Binding a mixed helix and strand surface on an IS200-like transposase domain

This site posed a problem of mixed chemistry. Its helices presented tyrosines and aliphatic side chains among charged residues, while its strands offered histidines, isoleucines and exposed backbone. A binder had to cover the greasy parts without burying polar groups unpartnered.

The target was a transposase IS200-like domain-containing protein from Gammaproteobacteria: MIRRSSPRPLYHITSRGDRREDSYRADGDRRMFLSLLADVCERFNWWGHAYCLMTNHYHLLMETPDGNLSKGMRHLNGVYTQRVNDVHSRCGHVFQGRYKAIIVQEEAYLKELARYIVLDPVRAQMVSQPEDWPWSSFRGTSHIGKIVYRT

The starting design was an 86-residue minibinder: MSEKEKPLKLLAAQIQVAAFDLGYTDAEKKKKAKEFKKYMKENNLSLDEVKEELEKNREEVKKRQPEDLDYWDEQISEAIEYIEKA

Backbone model:
Amino acid sequence: MIRRSSPRPLYHITSRGDRREDSYRADGDRRMFLSLLADVCERFNWWGHAYCLMTNHYHLLMETPDGNLSKGMRHLNGVYTQRVNDVHSRCGHVFQGRYKAIIVQEEAYLKELARYIVLDPVRAQMVSQPEDWPWSSFRGTSHIGKIVYRT
Amino acid sequence: MSEKEKPLKLLAAQIQVAAFDLGYTDAEKKKKAKEFKKYMKENNLSLDEVKEELEKNREEVKKRQPEDLDYWDEQISEAIEYIEKA
Repeated sequence: MIRRSSPRPLYHITSRGDRREDSYRADGDRRMFLSLLADVCERFNWWGHAYCLMTNHYHLLMETPDGNLSKGMRHLNGVYTQRVNDVHSRCGHVFQGRYKAIIVQEEAYLKELARYIVLDPVRAQMVSQPEDWPWSSFRGTSHIGKIVYRT
Repeated sequence: MSEKEKPLKLLAAQIQVAAFDLGYTDAEKKKKAKEFKKYMKENNLSLDEVKEELEKNREEVKKRQPEDLDYWDEQISEAIEYIEKA
């Protein structure tokens, strides 16, 4: 039995979610993505610690206590693709279809890692200050539903 | 050695996050590598110590995500090369 106070399964997840054509409708698509992420967190018992939706990719910092990362990501990407295709009268892939997720061992640094992720728009020179980017958890977690940022 | 544990573990985690940022250009990777090198200097951390700490992260990847280990190795090796050249 490996249930201890040792590291919880915490993942840094990245994927390319936007296409150039979709970027001028990206605000509605980003709101849809975040709503679906909240549904996934509830359905799969995920704990969201940070997110940042860039122009052509995203970063998530997610805890998956039930070991169901791949099932939850399949649901998120599949439903998002279906909804975006329906909204825009398109078919085929909206995302690249692949994500990369790497376990993060050090839960003690959740705040520092979360801050690193939400500062990506500043590092990318998209905004001057992180609060100017509405598509990250910097402004708070108001629309993901099940966000646990416990310190 | 263990007095360096907290800054070393934080740096290793940040290197891993940066290595998997799909949006970085070569110039951005170089800039980030210089920042990592500065952090190492400020905290008296050697690259060998950083690599050793990353091996601990690798063991967790091997245990929980064996199918991603080759990709992990590729990305981390690239990140270390950027840091070495910084």

All structures and binding effects here were computed rather than measured, and may be mistaken. Each variant was compared with the working design, the best one up to that point. Residues belong to the binder unless marked as the target's.

With Lys56 to Ser and Gln65 to Phe, the predicted complex seemed far more loosely bound, and the variant could not be placed reliably. Lys56 had only grazed the target, but Gln65 had hydrogen bonded to the backbone of target Ala101 and Ile103. Phenylalanine cannot make those bonds, which may have contributed.

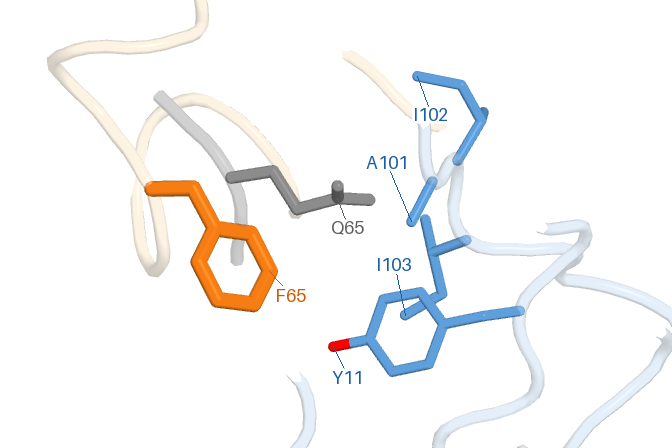
Gln65 to Phe overlaid on the earlier pose near target Ala101 and Ile103, with the old side chain gray, the new one orange and target residues blue. In every panel, a dashed line is a polar contact in that particular model; the text goes by what most predictions agree on, which may be fewer bonds.

The modelled grip of the Leu10 to Phe and Lys32 to Tyr variant loosened sharply, again without a dependable pose. Leu10 had rested on target Tyr109 and Glu112, and Lys32 on target Tyr116. Either new ring might have been too bulky.

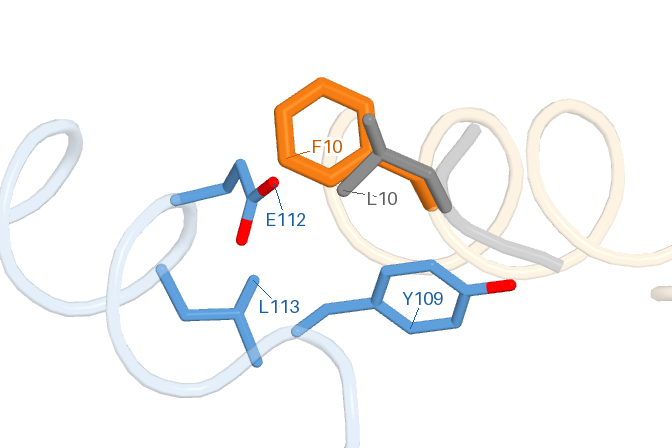
Leu10 to Phe overlaid on the earlier pose near target Tyr109, Glu112 and Leu113.

Asp21 to Lys, Lys32 to Ile and Gln65 to Met gave a stronger predicted binder, which became the working design. Position 21 lost its hydrogen bond to target His59 but stopped holding a negative charge near target Asp120. Ile32 leaned on target Arg123, and Met65 traded the backbone bonds for packing on target Tyr11. Glu67 and Asp68 gained salt bridges to target Arg98. Relieved repulsion plausibly helped, though no mutation could be credited alone.

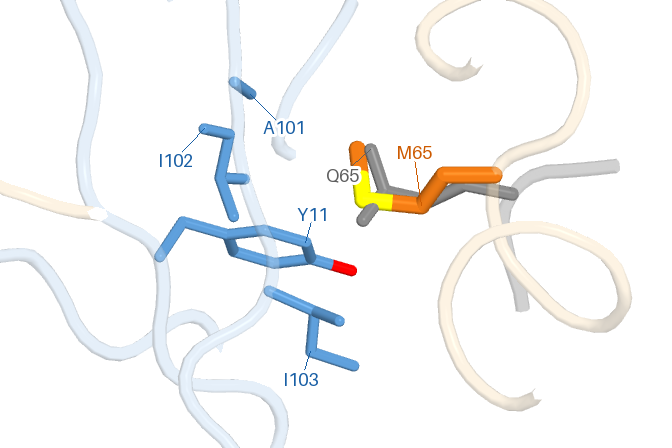
Gln65 to Met near target Tyr11, Ala101, Ile102 and Ile103.

With Met1 to Phe and Leu10 to Phe, the computed complex seemed much looser and had no trustworthy pose. Met1 had hardly reached target Tyr109. Phe10 had now failed with two different partners, suggesting that leucine's space against the target helix would not take a ring.

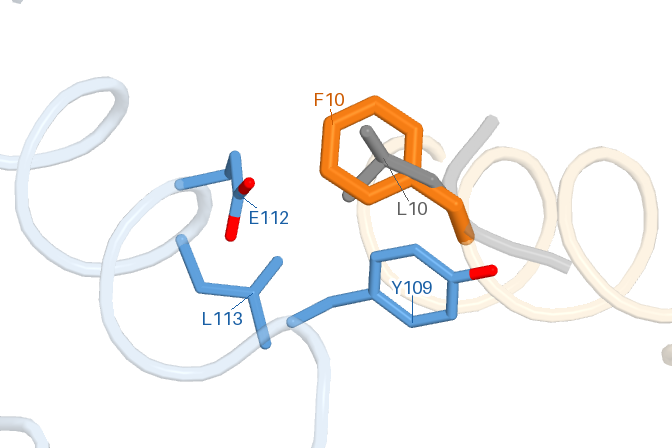
Leu10 to Phe near target Tyr109, Glu112 and Leu113.

The predicted grip tightened with Met65 to Gln alone, and this reversion was kept. The amide again bonded to the backbone of target Ala101 and Ile103, and Gln16 recovered its own bond to that strand, although the salt bridges to target Arg98 disappeared. Exposed backbone seemed to prefer a polar partner, so the earlier gain had probably come despite the methionine.

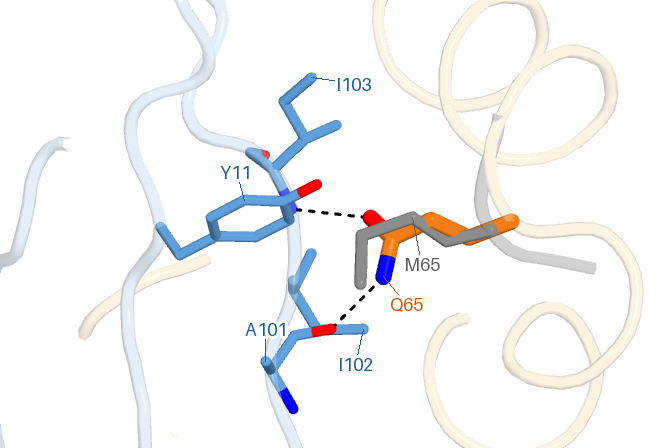
Met65 to Gln near target Tyr11, Ala101, Ile102 and Ile103.

Gln14 to Met with Tyr24 to Asp made a weaker binder in the model. Position 14 packed on target Tyr116 either way. Tyr24, however, had hydrogen bonded to target His59 and Asp120, and the short aspartate held no lasting contact, making it the likelier cause.

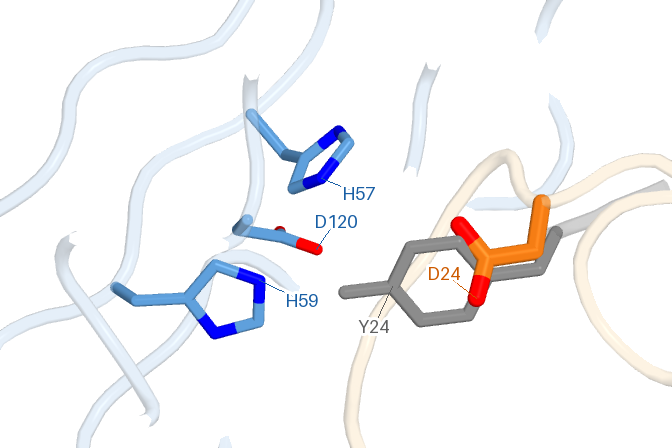
Tyr24 to Asp near target His57, His59 and Asp120.

With Ala18 to Gly and Leu22 to Val, the modelled complex seemed far less tightly bound. Gly18 lost alanine's contact with target Tyr116, and glycine also tends to destabilize helices. Leu22 had covered target Thr14, His57 and His59, whereas the shorter valine met target Arg16 and His57. Gln16 also let go of its target strand.

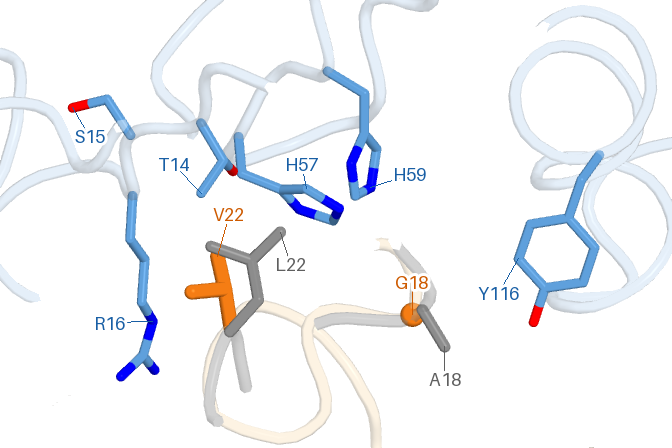
Leu22 to Val and Ala18 to Gly near target Thr14, His57, His59 and Tyr116.

The computed grip of the Phe20 to Thr and Lys21 to Ser variant tightened, and both mutations were carried forward. Phe20 had lacked a stable contact in the working design, while Thr20 packed on target Ile102. Position 21 touched only lightly before and after. Leu22 gained a backbone hydrogen bond to target Thr14, so the smaller residues may have let the loop settle against the strands.

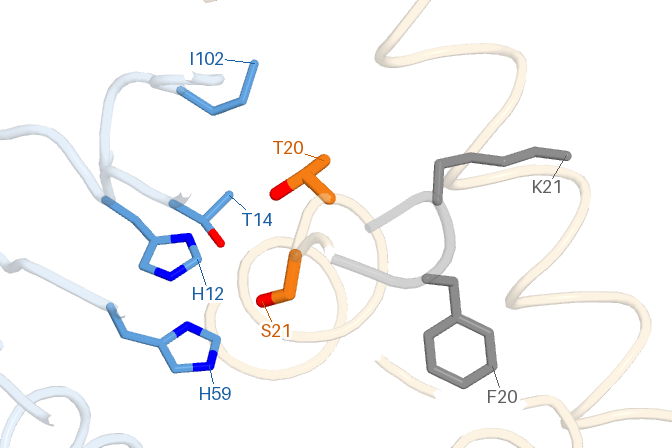
Phe20 to Thr and Lys21 to Ser near target His12, Thr14, His59 and Ile102, with the old binder overlaid on the new pose.

Leu22 to Ala with Gly23 to Glu was predicted to be a much weaker binder. Leucine had spanned target Thr14, Ser15, Arg16 and Lys100, but alanine only brushed target His57, and Glu23 added no firm contact. As with valine, a shortened side chain at 22 probably left this patch uncovered, though losing glycine's flexibility could also have hurt.

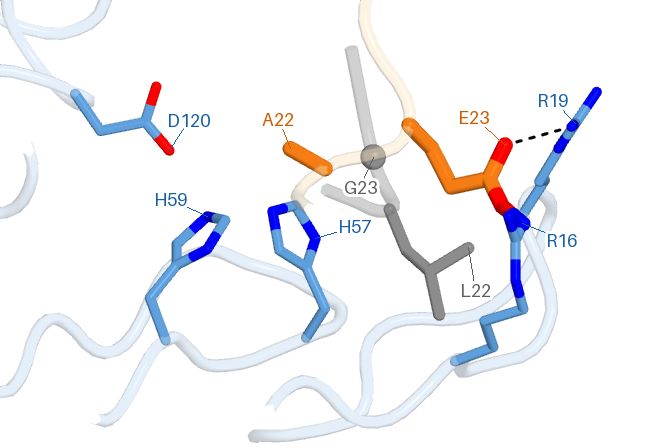
Leu22 to Ala and Gly23 to Glu near target Arg16, His57 and His59, with the old binder overlaid on the new pose.

With Phe36 to Ile, the predicted complex seemed about as tightly bound, and the working design stayed unchanged. The ring had packed on target Tyr116 and isoleucine did not, so that contact apparently contributed little.

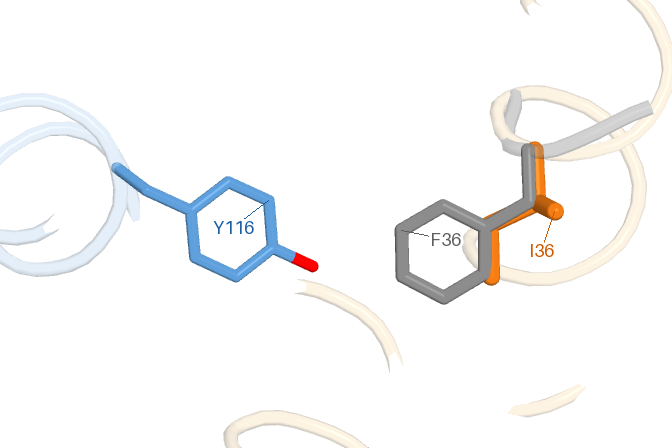
Phe36 to Ile near target Tyr116.

The modelled grip of the Lys9 to Val and Phe36 to Gln variant loosened greatly, leaving no credible pose. Lys9 had formed a salt bridge with target Glu106 and lain against target Tyr109, a reach valine lacks. Since the ring at 36 was dispensable, the fault could have been Val9, or a polar glutamine disturbing the binder's own packing.

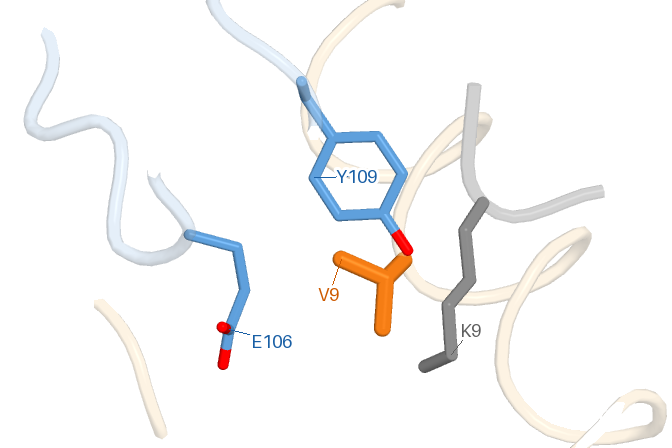
Lys9 to Val near target Glu106 and Tyr109.

Lys6 to Arg, Ser21 to Gln and Val61 to Phe produced a far weaker predicted binder. Arg6 kept the salt bridge to target Glu112 but left target Tyr109. Gln21 bonded to target Asp120, and Phe61 packed on target Ile102 and Ile103. Meanwhile Gln16 lost its bonds to target Ile103 and Gln105, and Leu22 its bond to target Thr14. The larger residues may have won contacts by displacing more useful ones.

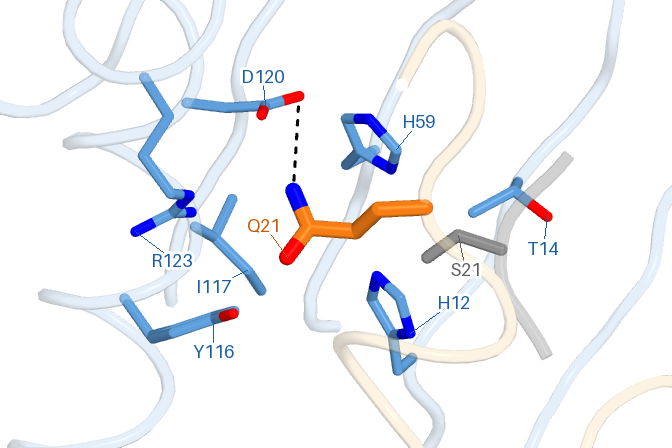
Ser21 to Gln near target His12, Thr14, His59 and Asp120.

With Lys6 to Thr and Phe36 to Ile, the computed complex seemed just about as tight, and neither was adopted. Thr6 only skimmed target Tyr109, and Ile36 again missed target Tyr116. The salt bridges from Lys6 to target Glu112 and Lys9 to target Glu106 both vanished, suggesting that neither was essential.

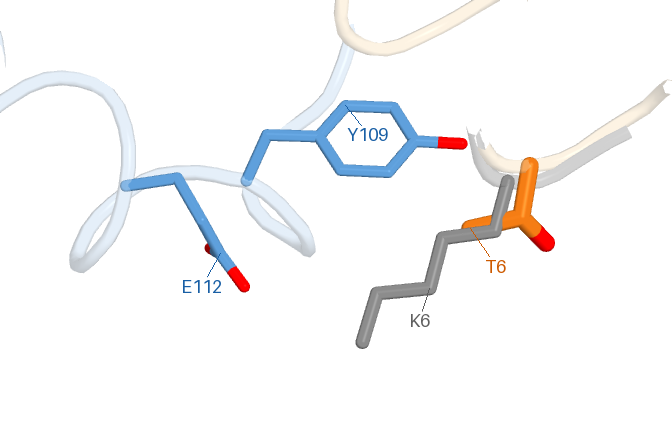
Lys6 to Thr near target Tyr109 and Glu112.

The predicted grip of the Phe36 to Val variant neither tightened nor loosened appreciably, so phenylalanine stayed. Valine lost the contact with target Tyr116 while Ala18 picked one up. A smaller hydrophobic residue again seemed sufficient.

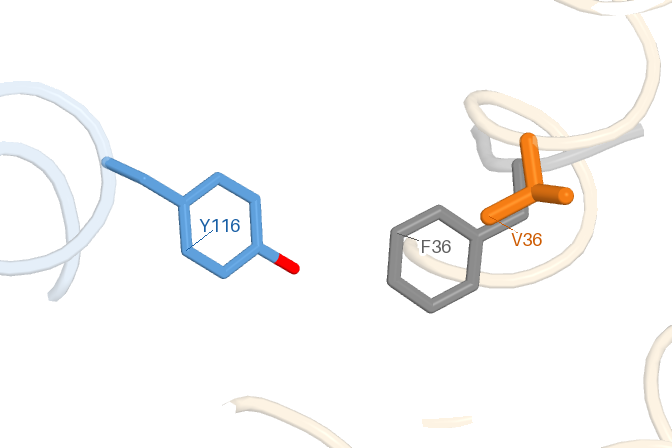
Phe36 to Val near target Tyr116.

Gln16 to Val, Thr20 to Met and Tyr24 to Asn made a much weaker binder in the prediction. Met20 still packed on target Ile102, but Val16 could not hydrogen bond to target Ile103 or Gln105, and Asn24 fell short of target Asp120. Removing polar anchors from two parts of the site probably explained the loss.

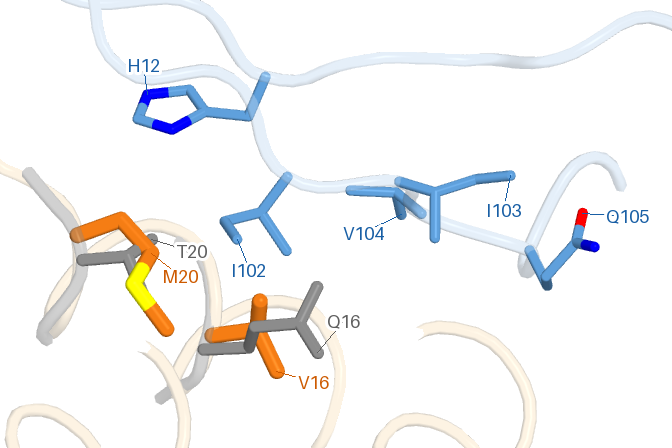
Thr20 to Met and Gln16 to Val near target Ile102, Ile103 and Gln105.

With Gln14 to Met and Ser21 to Asp, the modelled complex seemed more loosely bound. Met14 kept the packing on target Tyr116. Asp21 gained hydrogen bonds to target His57 and His59 but brought negative charge back beside target Asp120, and Leu22 lost its backbone bond to target Thr14. The repulsion may have outweighed the new bonds.

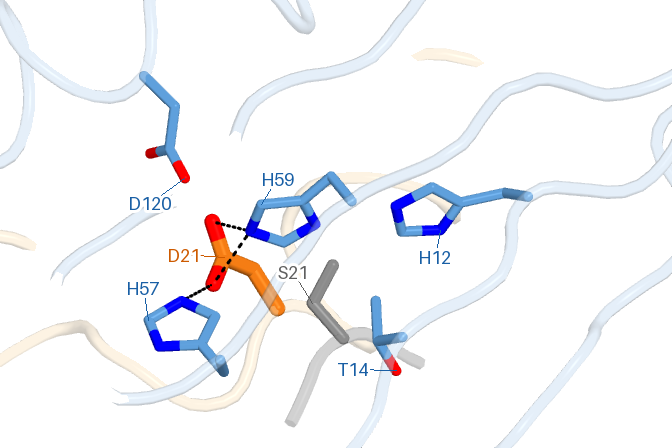
Ser21 to Asp near target His57, His59 and Asp120.

The computed grip of the Lys6 to Phe and Gln14 to Met variant tightened, making it the working design. Phe6 gave up the salt bridge and packed on target Tyr109 and Glu112, while Met14 stayed on target Tyr116. Ala13 and Val17 gained contacts with target Tyr109 and Leu113 respectively, suggesting a snugger hydrophobic fit between the helices, although Leu22 lost its backbone bond. Neither mutation was tested alone, but Met14's earlier setbacks now looked more like the work of its aspartate partners.

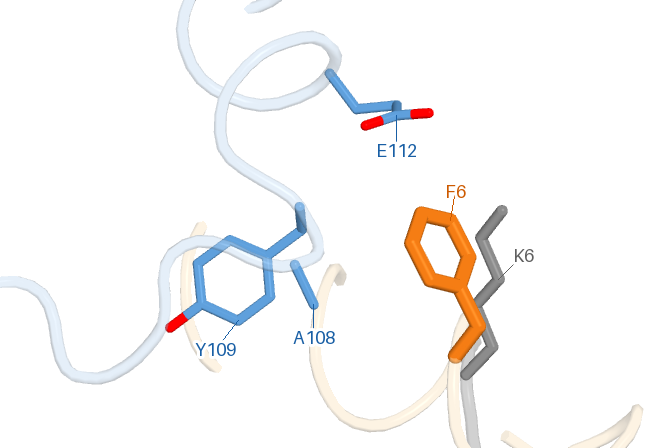
Lys6 to Phe near target Ala108, Tyr109 and Glu112.

Lys31 to Ile, Ile32 to Lys and Glu60 to Leu gave a far weaker predicted binder with no settled pose. Lys31 had bonded to the backbone of target Arg123, Ile32 had grazed target Tyr116, and Glu60 had packed on target Gln105. These modest contacts did not single out a cause.

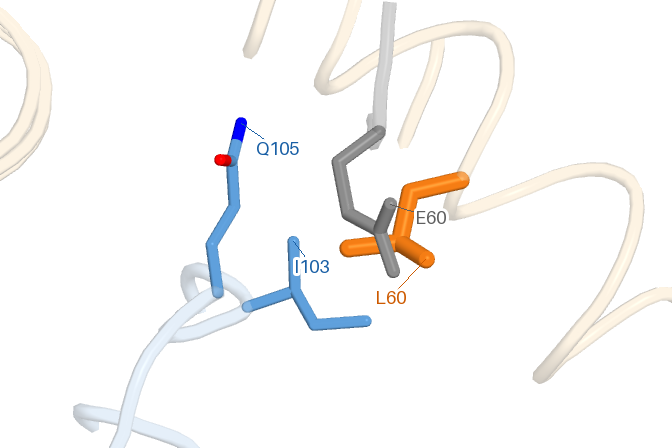
Glu60 to Leu near target Ile103 and Gln105.

With Tyr24 to Asp and Glu35 to Lys, the predicted complex seemed much more loosely bound. Position 35 lost only a glancing contact with target Arg123. At 24, tyrosine's packing and hydrogen bond with target Asp120 gave way to two neighboring negative charges, the more probable cause, consistent with the other replacements of this tyrosine.

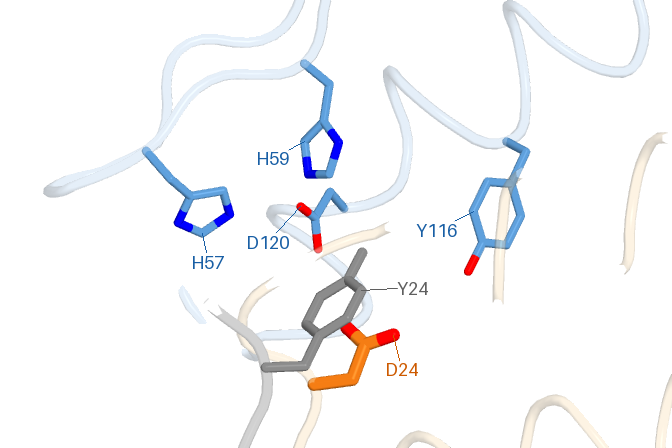
Tyr24 to Asp near target His57, His59 and Asp120.

The best design overall carried Lys6 to Phe, Gln14 to Met, Phe20 to Thr, Asp21 to Ser and Lys32 to Ile. It was predicted to bind far better than the start, with a confidently modelled interface.

Its sequence was: MSEKEFPLKLLAAMIQVAATSLGYTDAEKKKIAKEFKKYMKENNLSLDEVKEELEKNREEVKKRQPEDLDYWDEQISEAIEYIEKA

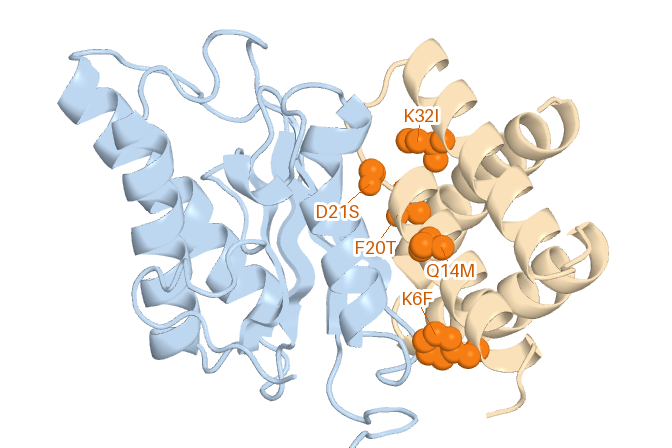
The whole final complex, with the target pale blue, the binder pale orange and side chains that differ from the start as orange spheres.

The predictions favored a largely hydrophobic first helix, with Phe6, Leu10, Ala13, Met14 and Val17 covering target Tyr109, Leu113 and Tyr116, and the long Lys9 alongside. They favored glutamines at 16 and 65 to bond with the exposed backbone of target Ala101 and Ile103, with only 65 tested alone. Near the other strands, they preferred small residues at 20 and 21, a full-length leucine at 22, and tyrosine at 24 reaching target Asp120. Position 36 tolerated smaller hydrophobic residues. The changes to avoid, judged mostly from combined mutations, were a ring at 10, shortened side chains at 22 or 24, nonpolar replacements for the two glutamines, and acidic residues beside target Asp120.